Q: The target is a putative pterin-4-alpha-carbinolamine dehydratase from Rhodocyclus: MHGAADRLDDATAAALLGQLKGWRIVNGRLRKEVPVADFVAAMQLANAVANIAERETHHPELAIAYARVRIDFCTHDVGGLSRNDFICAARIDRLPFLSGASS

The starting design is a 74-residue minibinder: HSRRELRRLIEELAEEFYREIRRSQSGDRVRLEAPFYTVHVDFEGMSPREKERFKRMLARSYARIAIRRLRRAS

Computed backbone of the complex, before any changes:
């Protein structure tokens, strides 16, 4: 746990997870599934996530379906999760799209 | 690039991405790998018209992200 790209131990990852909303660790990936109203909303969310990922130079795997977007982060270079994964997730949670997620 | 040239570049890239989506499609699914993220799309339950609209929208979204990335790098 020395740099933002270093692999986290499980206890640290669990503590960081507790600061997020609706994220889970699944098979070594930091995952959030976001229901959306339709495909247009799905693409708008995916674009917002991609913009954050580009600014942080840390990119997710996105699964886009008609009314759902799944966001997965991991740090391949370290074979697990790093602080960068959690930084991106926290920034995503601050999107107006998600902070006011009732429709 | 001027606004007109940028719009034209986006349209050209979107057409390229659309062709890639069609080549990459397997049944009702497509997996796209780009330098900045991987996208899985599940078309199951969509009409043929909805699938084509979806693929076109996806291609344009990718084109806009790619152009924004190029402009940010310059």
């Amino acid at each position: 746990m020395h740099g933002a790209a270093d692999r986290l131990d499980d206890a640290t990852a669990a503590a960081l997870l507790g600061q997020l909303k609706g994220w889970r660790i699944v098979n070594g990936r930091l995952r959030k599934e976001v229901p959306v109203a339709d495909f247009v909303a799905a693409m708008q969310l995916a674009n917002a996530v991609a913009n954050i990922a580009e600014r942080e130079t840390h990119h997710p795997e996105l699964a886009i379906a008609y009314a759902r977007v799944r966001i997965d982060f991991c740090t391949h270079d370290v074979g697990g999760l790093s602080r960068n994964d959690f930084i991106c997730a926290a920034r995503i949670d601050r999107l107006p799209f998600l902070s006011g997620a009732s429709s | 690039h001027s606004r007109r040239e940028l719009r034209r570049l986006i349209e050209e890239l979107a057409e390229e991405f659309y062709r890639e989506i069609r080549r990459s499609q397997s049944g009702d699914r497509v997996r796209l790998e780009a330098p900045f993220y991987t996208v899985h799309v599940d078309f199951e339950g969509m009409s043929p018209r909805e699938k084509e609209r979806f693929k076109r929208m996806l291609a344009r979204s990718y084109a806009r992200i790619a152009i924004r990335r190029l402009r940010r790098a310059s």

How does it sit on the target?

A: It has no reliably predicted position. Every structure and binding outcome here comes from computation, not from measurement.

Q: What does E50Y+M57F+R68K do to the binder?

A: All three positions lie in helix 2, with no dependable contacts to describe. Predicted binding is reduced, so the start remains the baseline. The candidate's placement is also uncertain, leaving the decline unexplained.

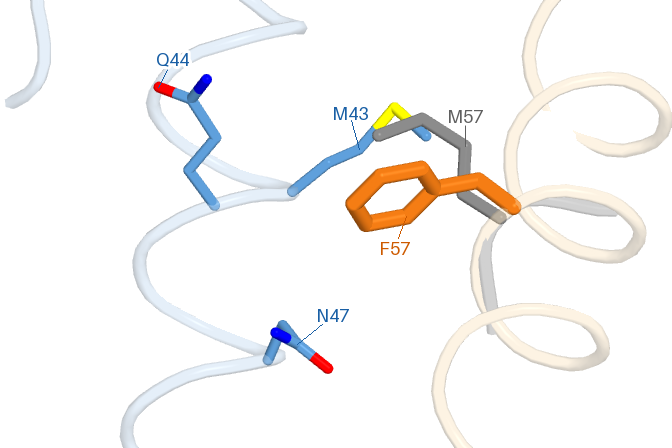
M57F near target M43, Q44 and N47, with the old binder overlaid on the new pose (old side chain gray, new orange, target residues blue). Throughout, dashed lines are the polar contacts of just the one model drawn; the text counts only contacts that most of the models share.

Q: What about F36V+H40Y, in a loop and strand 2?

A: Neither old residue has an identifiable partner. The pair is predicted to stabilize the complex and becomes the baseline. A defined pose appears: V36 rests against target E54 and H59, while Y40 touches target A63 and forms backbone hydrogen bonds with L62 and I64. This suggests that strand 2 pairs with a target strand, though neither replacement can be credited alone.

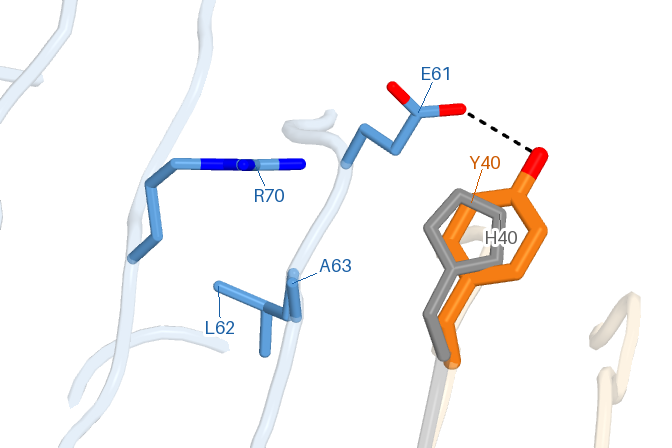
H40Y beside target E61, L62, A63 and R70.

Q: And S61A+R69Y+R72K, along helix 2?

A: S61 hydrogen-bonds to target N47. R69 forms a salt bridge with target E54 and a hydrogen bond with H59, and R72 grazes that same glutamate. Predicted binding is greatly reduced, and the pose becomes uncertain. Losing the serine hydroxyl and the charge at 69 may remove polar anchors for the helix.

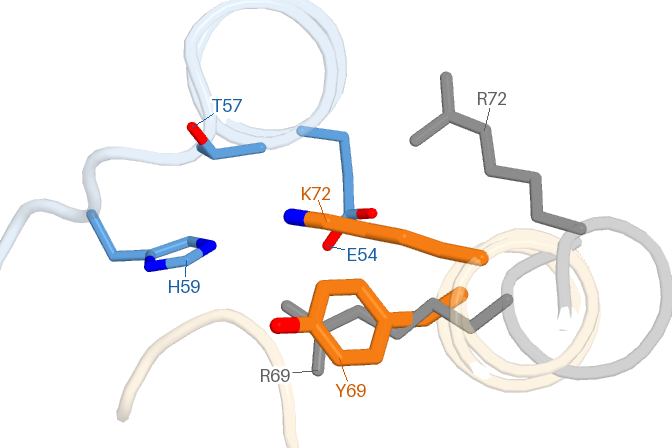
R69Y+R72K overlaid on the earlier pose, near target E54, T57 and H59.

Q: How does E50R+F54Y+M57F fare?

A: In helix 2, E50 touches target F39, F54 nestles among target F39, M43 and I64, and M57 meets target V40 and M43. The candidate is predicted to destabilize the complex severely. No reliable pose remains; perhaps this hydrophobic patch cannot accommodate an added hydroxyl or a rigid ring in place of flexible methionine.

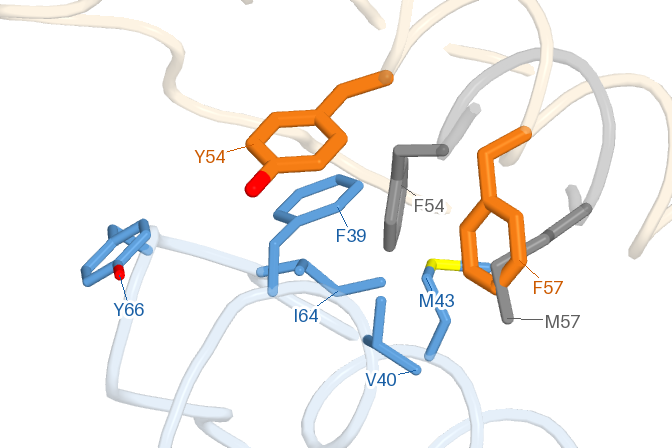
F54Y+M57F with target F39, V40, M43, I64 and Y66.

Q: What happens with Y37F+E50L?

A: Loop residue Y37 lies against target A50, P60 and L62, and E50 against target F39. Predicted binding is reduced. F37 trades target P60 for H59, L50 only brushes target F39, and binder R53 loses its contact there. Greater hydrophobicity apparently does not ensure a better fit.

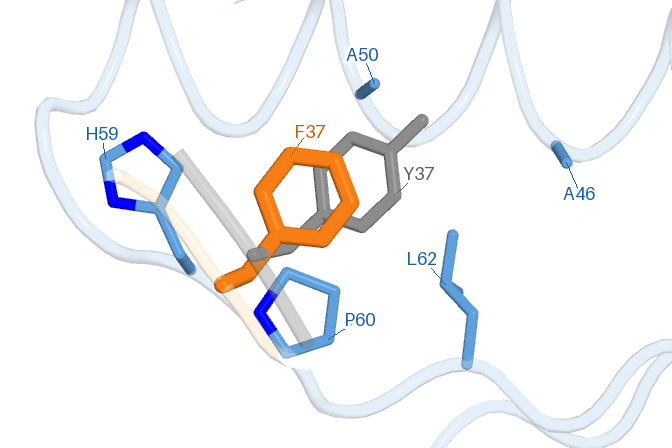
Y37F among target A46, A50, H59, P60 and L62.

Q: And V41L+R69Y?

A: V41, in strand 2, skims target I64, while R69 engages target E54 and H59. Predicted binding is sharply reduced, with no dependable placement. Both candidates containing R69Y lose the pose, which suggests the salt bridge matters, although neither isolates it.

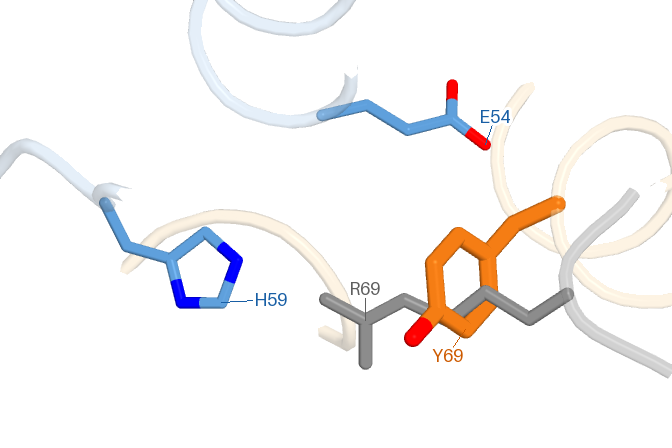
R69Y near target E54 and H59.

Q: What does L6A+M46A do?

A: L6, in helix 1, has no lasting target contact; loop residue M46 touches target F39 and Y66. Predicted binding is improved, and both replacements join the baseline. Binder A46 still meets target F39, and binder F43 now does too. Binder E50 and R53 leave that ring, with R53 moving to target V40. A smaller side chain may let the loop settle differently.

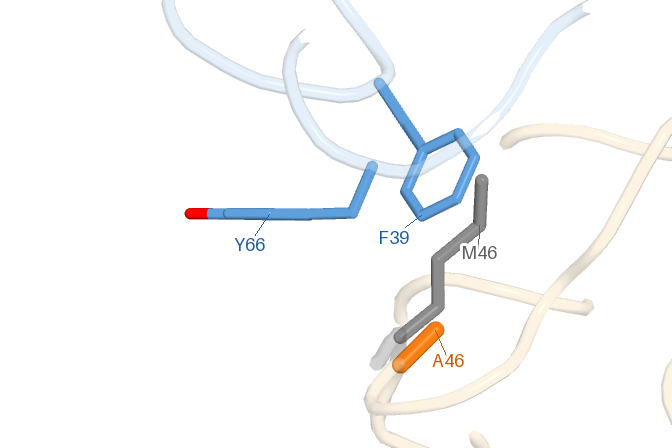
M46A beside target F39 and Y66.

Q: What about R3E+L32F+A34G?

A: These sit in helix 1, strand 1 and a loop, none in steady contact with the target. The candidate is predicted to stabilize the complex and becomes the baseline. The new residues also lack steady contacts. Elsewhere, binder Y37 and Y40 gain packing against target P60 and A63 respectively, while binder T38 loses it against target E61. The effect may be indirect; the contacts leave its cause open.

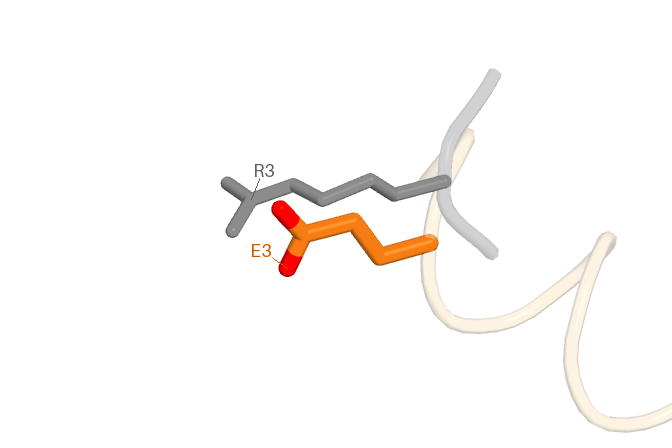
R3E, with no target residue close enough to draw.

Q: How does Y40I+D42Y fare in strand 2?

A: Y40 makes backbone hydrogen bonds with target L62 and I64 and touches A63; D42 also bonds to the target's I64 backbone. Predicted binding is greatly reduced. I40 keeps only the L62 bond, although Y42 retains its own bond and reaches A63. Binder F43 and I65 lose contacts too. Side chains may thus disturb a pairing made through the backbone.

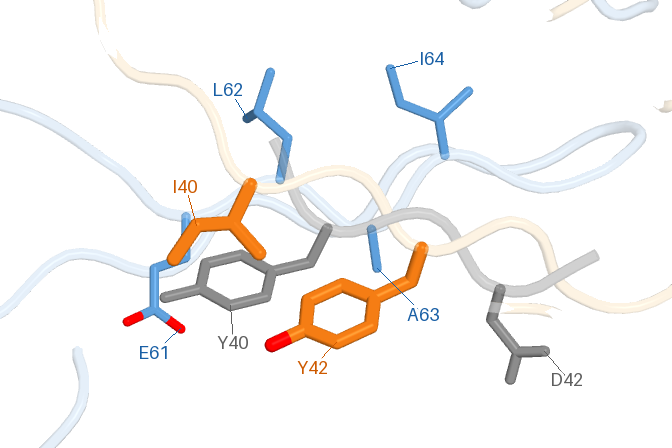
Y40I+D42Y along target E61, L62, A63 and I64, with the old binder overlaid on the new pose.

Q: And Y37W+R69K?

A: Y37 contacts target A50, P60 and L62, and R69 pairs with target E54. The candidate is predicted to destabilize the complex strongly. W37 loses P60, K69 touches E54 without a salt bridge, and binder V39 parts from target L62. The larger ring may fit poorly, possibly compounded by the missing bridge.

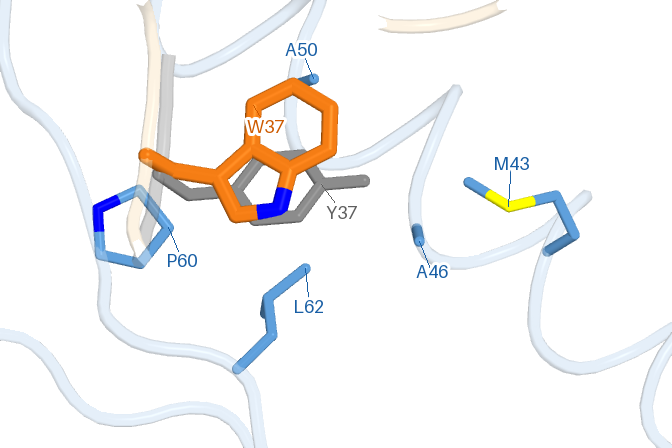
Y37W among target M43, A46, A50, P60 and L62.

Q: What happens with F43K+R69K?

A: Loop residue F43 leans on target F39, and R69 bridges to target E54. Predicted binding is essentially unchanged, and the baseline stays. The pose shifts: K43 meets target Y66, and binder Y37 exchanges its packing partners for target E61 and a backbone bond with L62. K69 keeps the salt bridge here, so lysine can apparently serve in some settings.

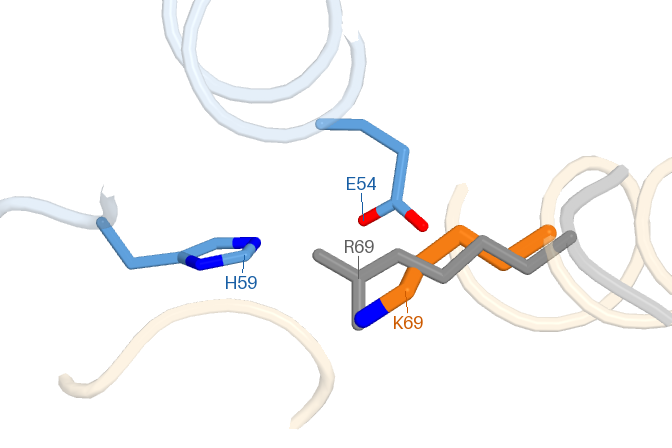
R69K near target E54 and H59, with the old binder overlaid on the new pose.

Q: What about Y40H+R72N?

A: Y40 pairs with the target strand, and in this baseline R72 forms a salt bridge with target E54. Predicted binding is about unchanged, so neither replacement is kept. H40 preserves the backbone bonds and adds a hydrogen bond to target E61, while N72 has no steady partner. The tyrosine and this salt bridge seem dispensable, unless gains and losses cancel.

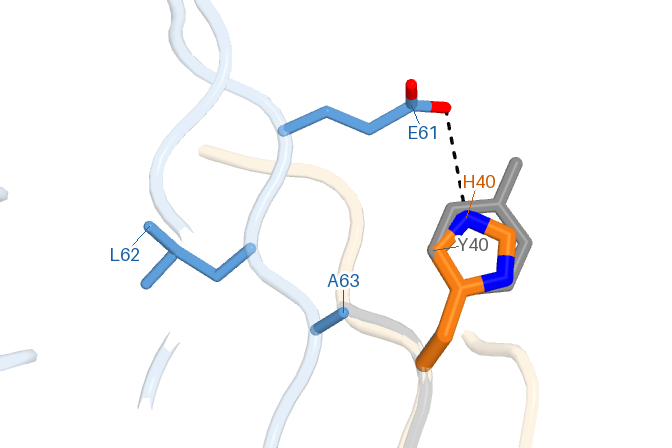
Y40H beside target E61, L62 and A63.

Q: And E52A+I65Q+I67V, in helix 2?

A: Only I65 has a steady partner, target E54. Predicted binding is reduced. Q65 merely grazes target A50, N51 and E54, and the other two remain out of contact. Polar glutamine probably packs less snugly than isoleucine.

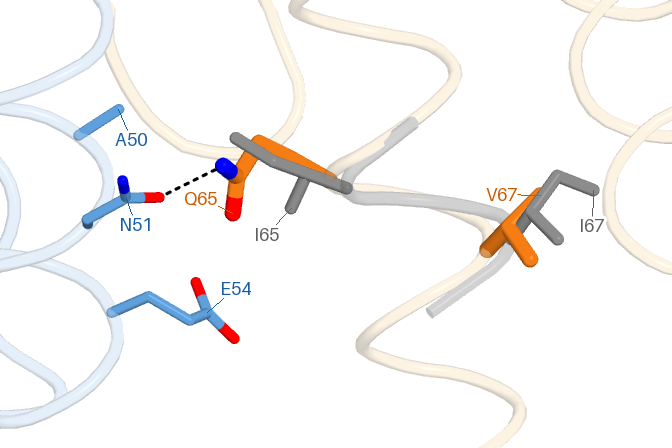
I65Q+I67V with target A50, N51 and E54.

Q: What does E50D+R69A do?

A: E50 lightly touches target Y66, and R69 bridges to target E54. The pair is predicted to destabilize the complex greatly. D50 makes no steady contact and A69 scarcely reaches E54, though binder V41 gains packing against target I64. The lost charge pair is the likelier cause.

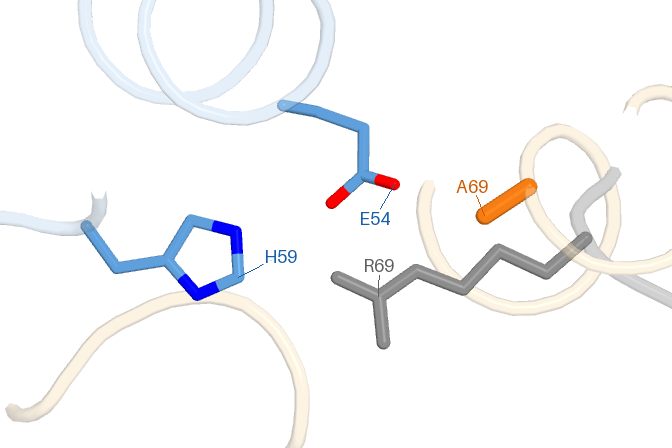
R69A near target E54 and H59.

Q: How does V41F+F43M+R69W fare?

A: V41 brushes target F39 and I64, F43 rests on target F39, and R69 pairs with target E54. Predicted binding is greatly reduced. F41 presses against target M43 and I64, which binder F54 loses, and the new methionine hardly reaches F39. W69 touches target E54 and H59 but has no charge. Crowding and the missing salt bridge could both contribute.

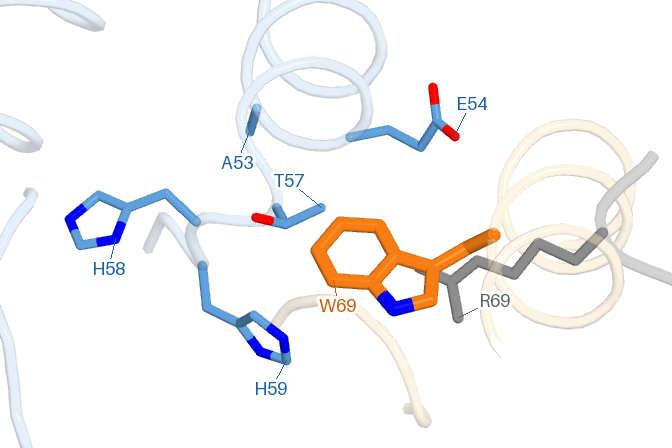
R69W beside target A53, E54, T57, H58 and H59.

Q: And V39I+F54H+L58F?

A: V39, in strand 2, contacts target L62 and I64. In helix 2, F54 covers target F39, M43 and I64, and L58 meets target M43. Predicted binding is sharply reduced. I39 and F58 keep their partners, but H54 retains only F39, and binder Y37, M57 and I65 lose contacts. Smaller, more polar histidine probably suits this hydrophobic patch poorly, though added bulk at the other positions may matter.

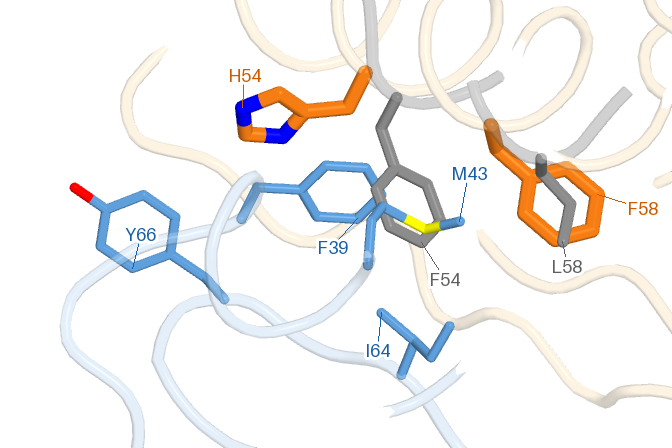
F54H+L58F with target F39, M43, I64 and Y66.

Q: What about Y37W+I65L?

A: Y37 sits against target A50, P60 and L62, and I65 against target E54. The candidate is predicted to destabilize the complex strongly. W37 again loses P60, and L65 only skims target A50, N51 and E54, while binder V41 gains packing against target I64. Shape may count for more than hydrophobicity at both replaced positions.

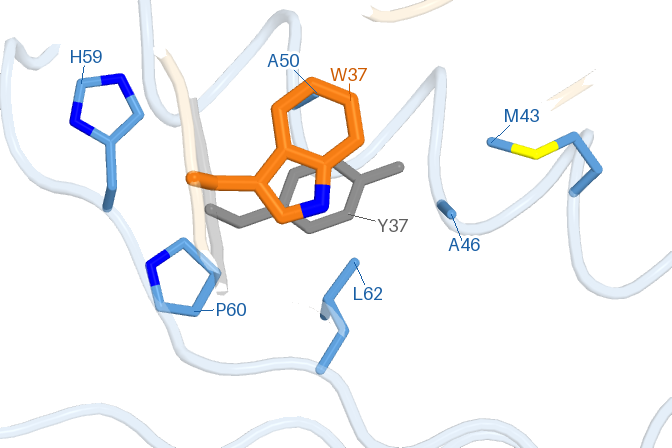
Y37W among target M43, A46, A50, H59, P60 and L62.

Q: Which design is best overall?

A: The baseline carrying R3E+L6A+L32F+A34G+F36V+H40Y+M46A has a confidently modelled interface, and its predicted binding is greatly improved over the start. Its sequence is: HSEREARRLIEELAEEFYREIRRSQSGDRVRFEGPVYTVYVDFEGASPREKERFKRMLARSYARIAIRRLRRAS

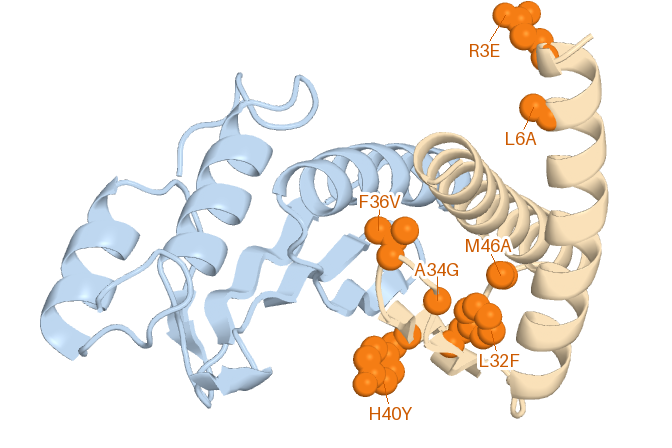
The whole complex, with the target pale blue, the binder pale orange and side chains that differ from the start as orange spheres.

Q: What does this target want from a binder?

A: The predictions favor three features. One is a paired strand, with binder T38, Y40 and D42 making backbone hydrogen bonds to target L62 and I64, and binder V39 packing alongside. Tyrosine or histidine at 40 preserves that pairing. Just before the strand, compact V36 and aromatic Y37 cover the area around target A50.

Another is nonpolar cover for target F39, V40, M43 and I64, supplied by binder F43, F54, M57 and L58, with a small alanine at binder position 46.

The third is polar anchoring of helix 2: a positive side chain at 69, preferably arginine, facing target E54, with binder I65 packed beside it and S61 hydrogen-bonded to target N47. Binder R72 appears less important.

The predictions disfavor candidates with an uncharged residue at binder position 69, tryptophan at 37, more polar rings at 54, extra bulk at 41, glutamine or leucine at 65, or Y40I+D42Y. Because the replacements come in groups, each single-position preference remains an inference.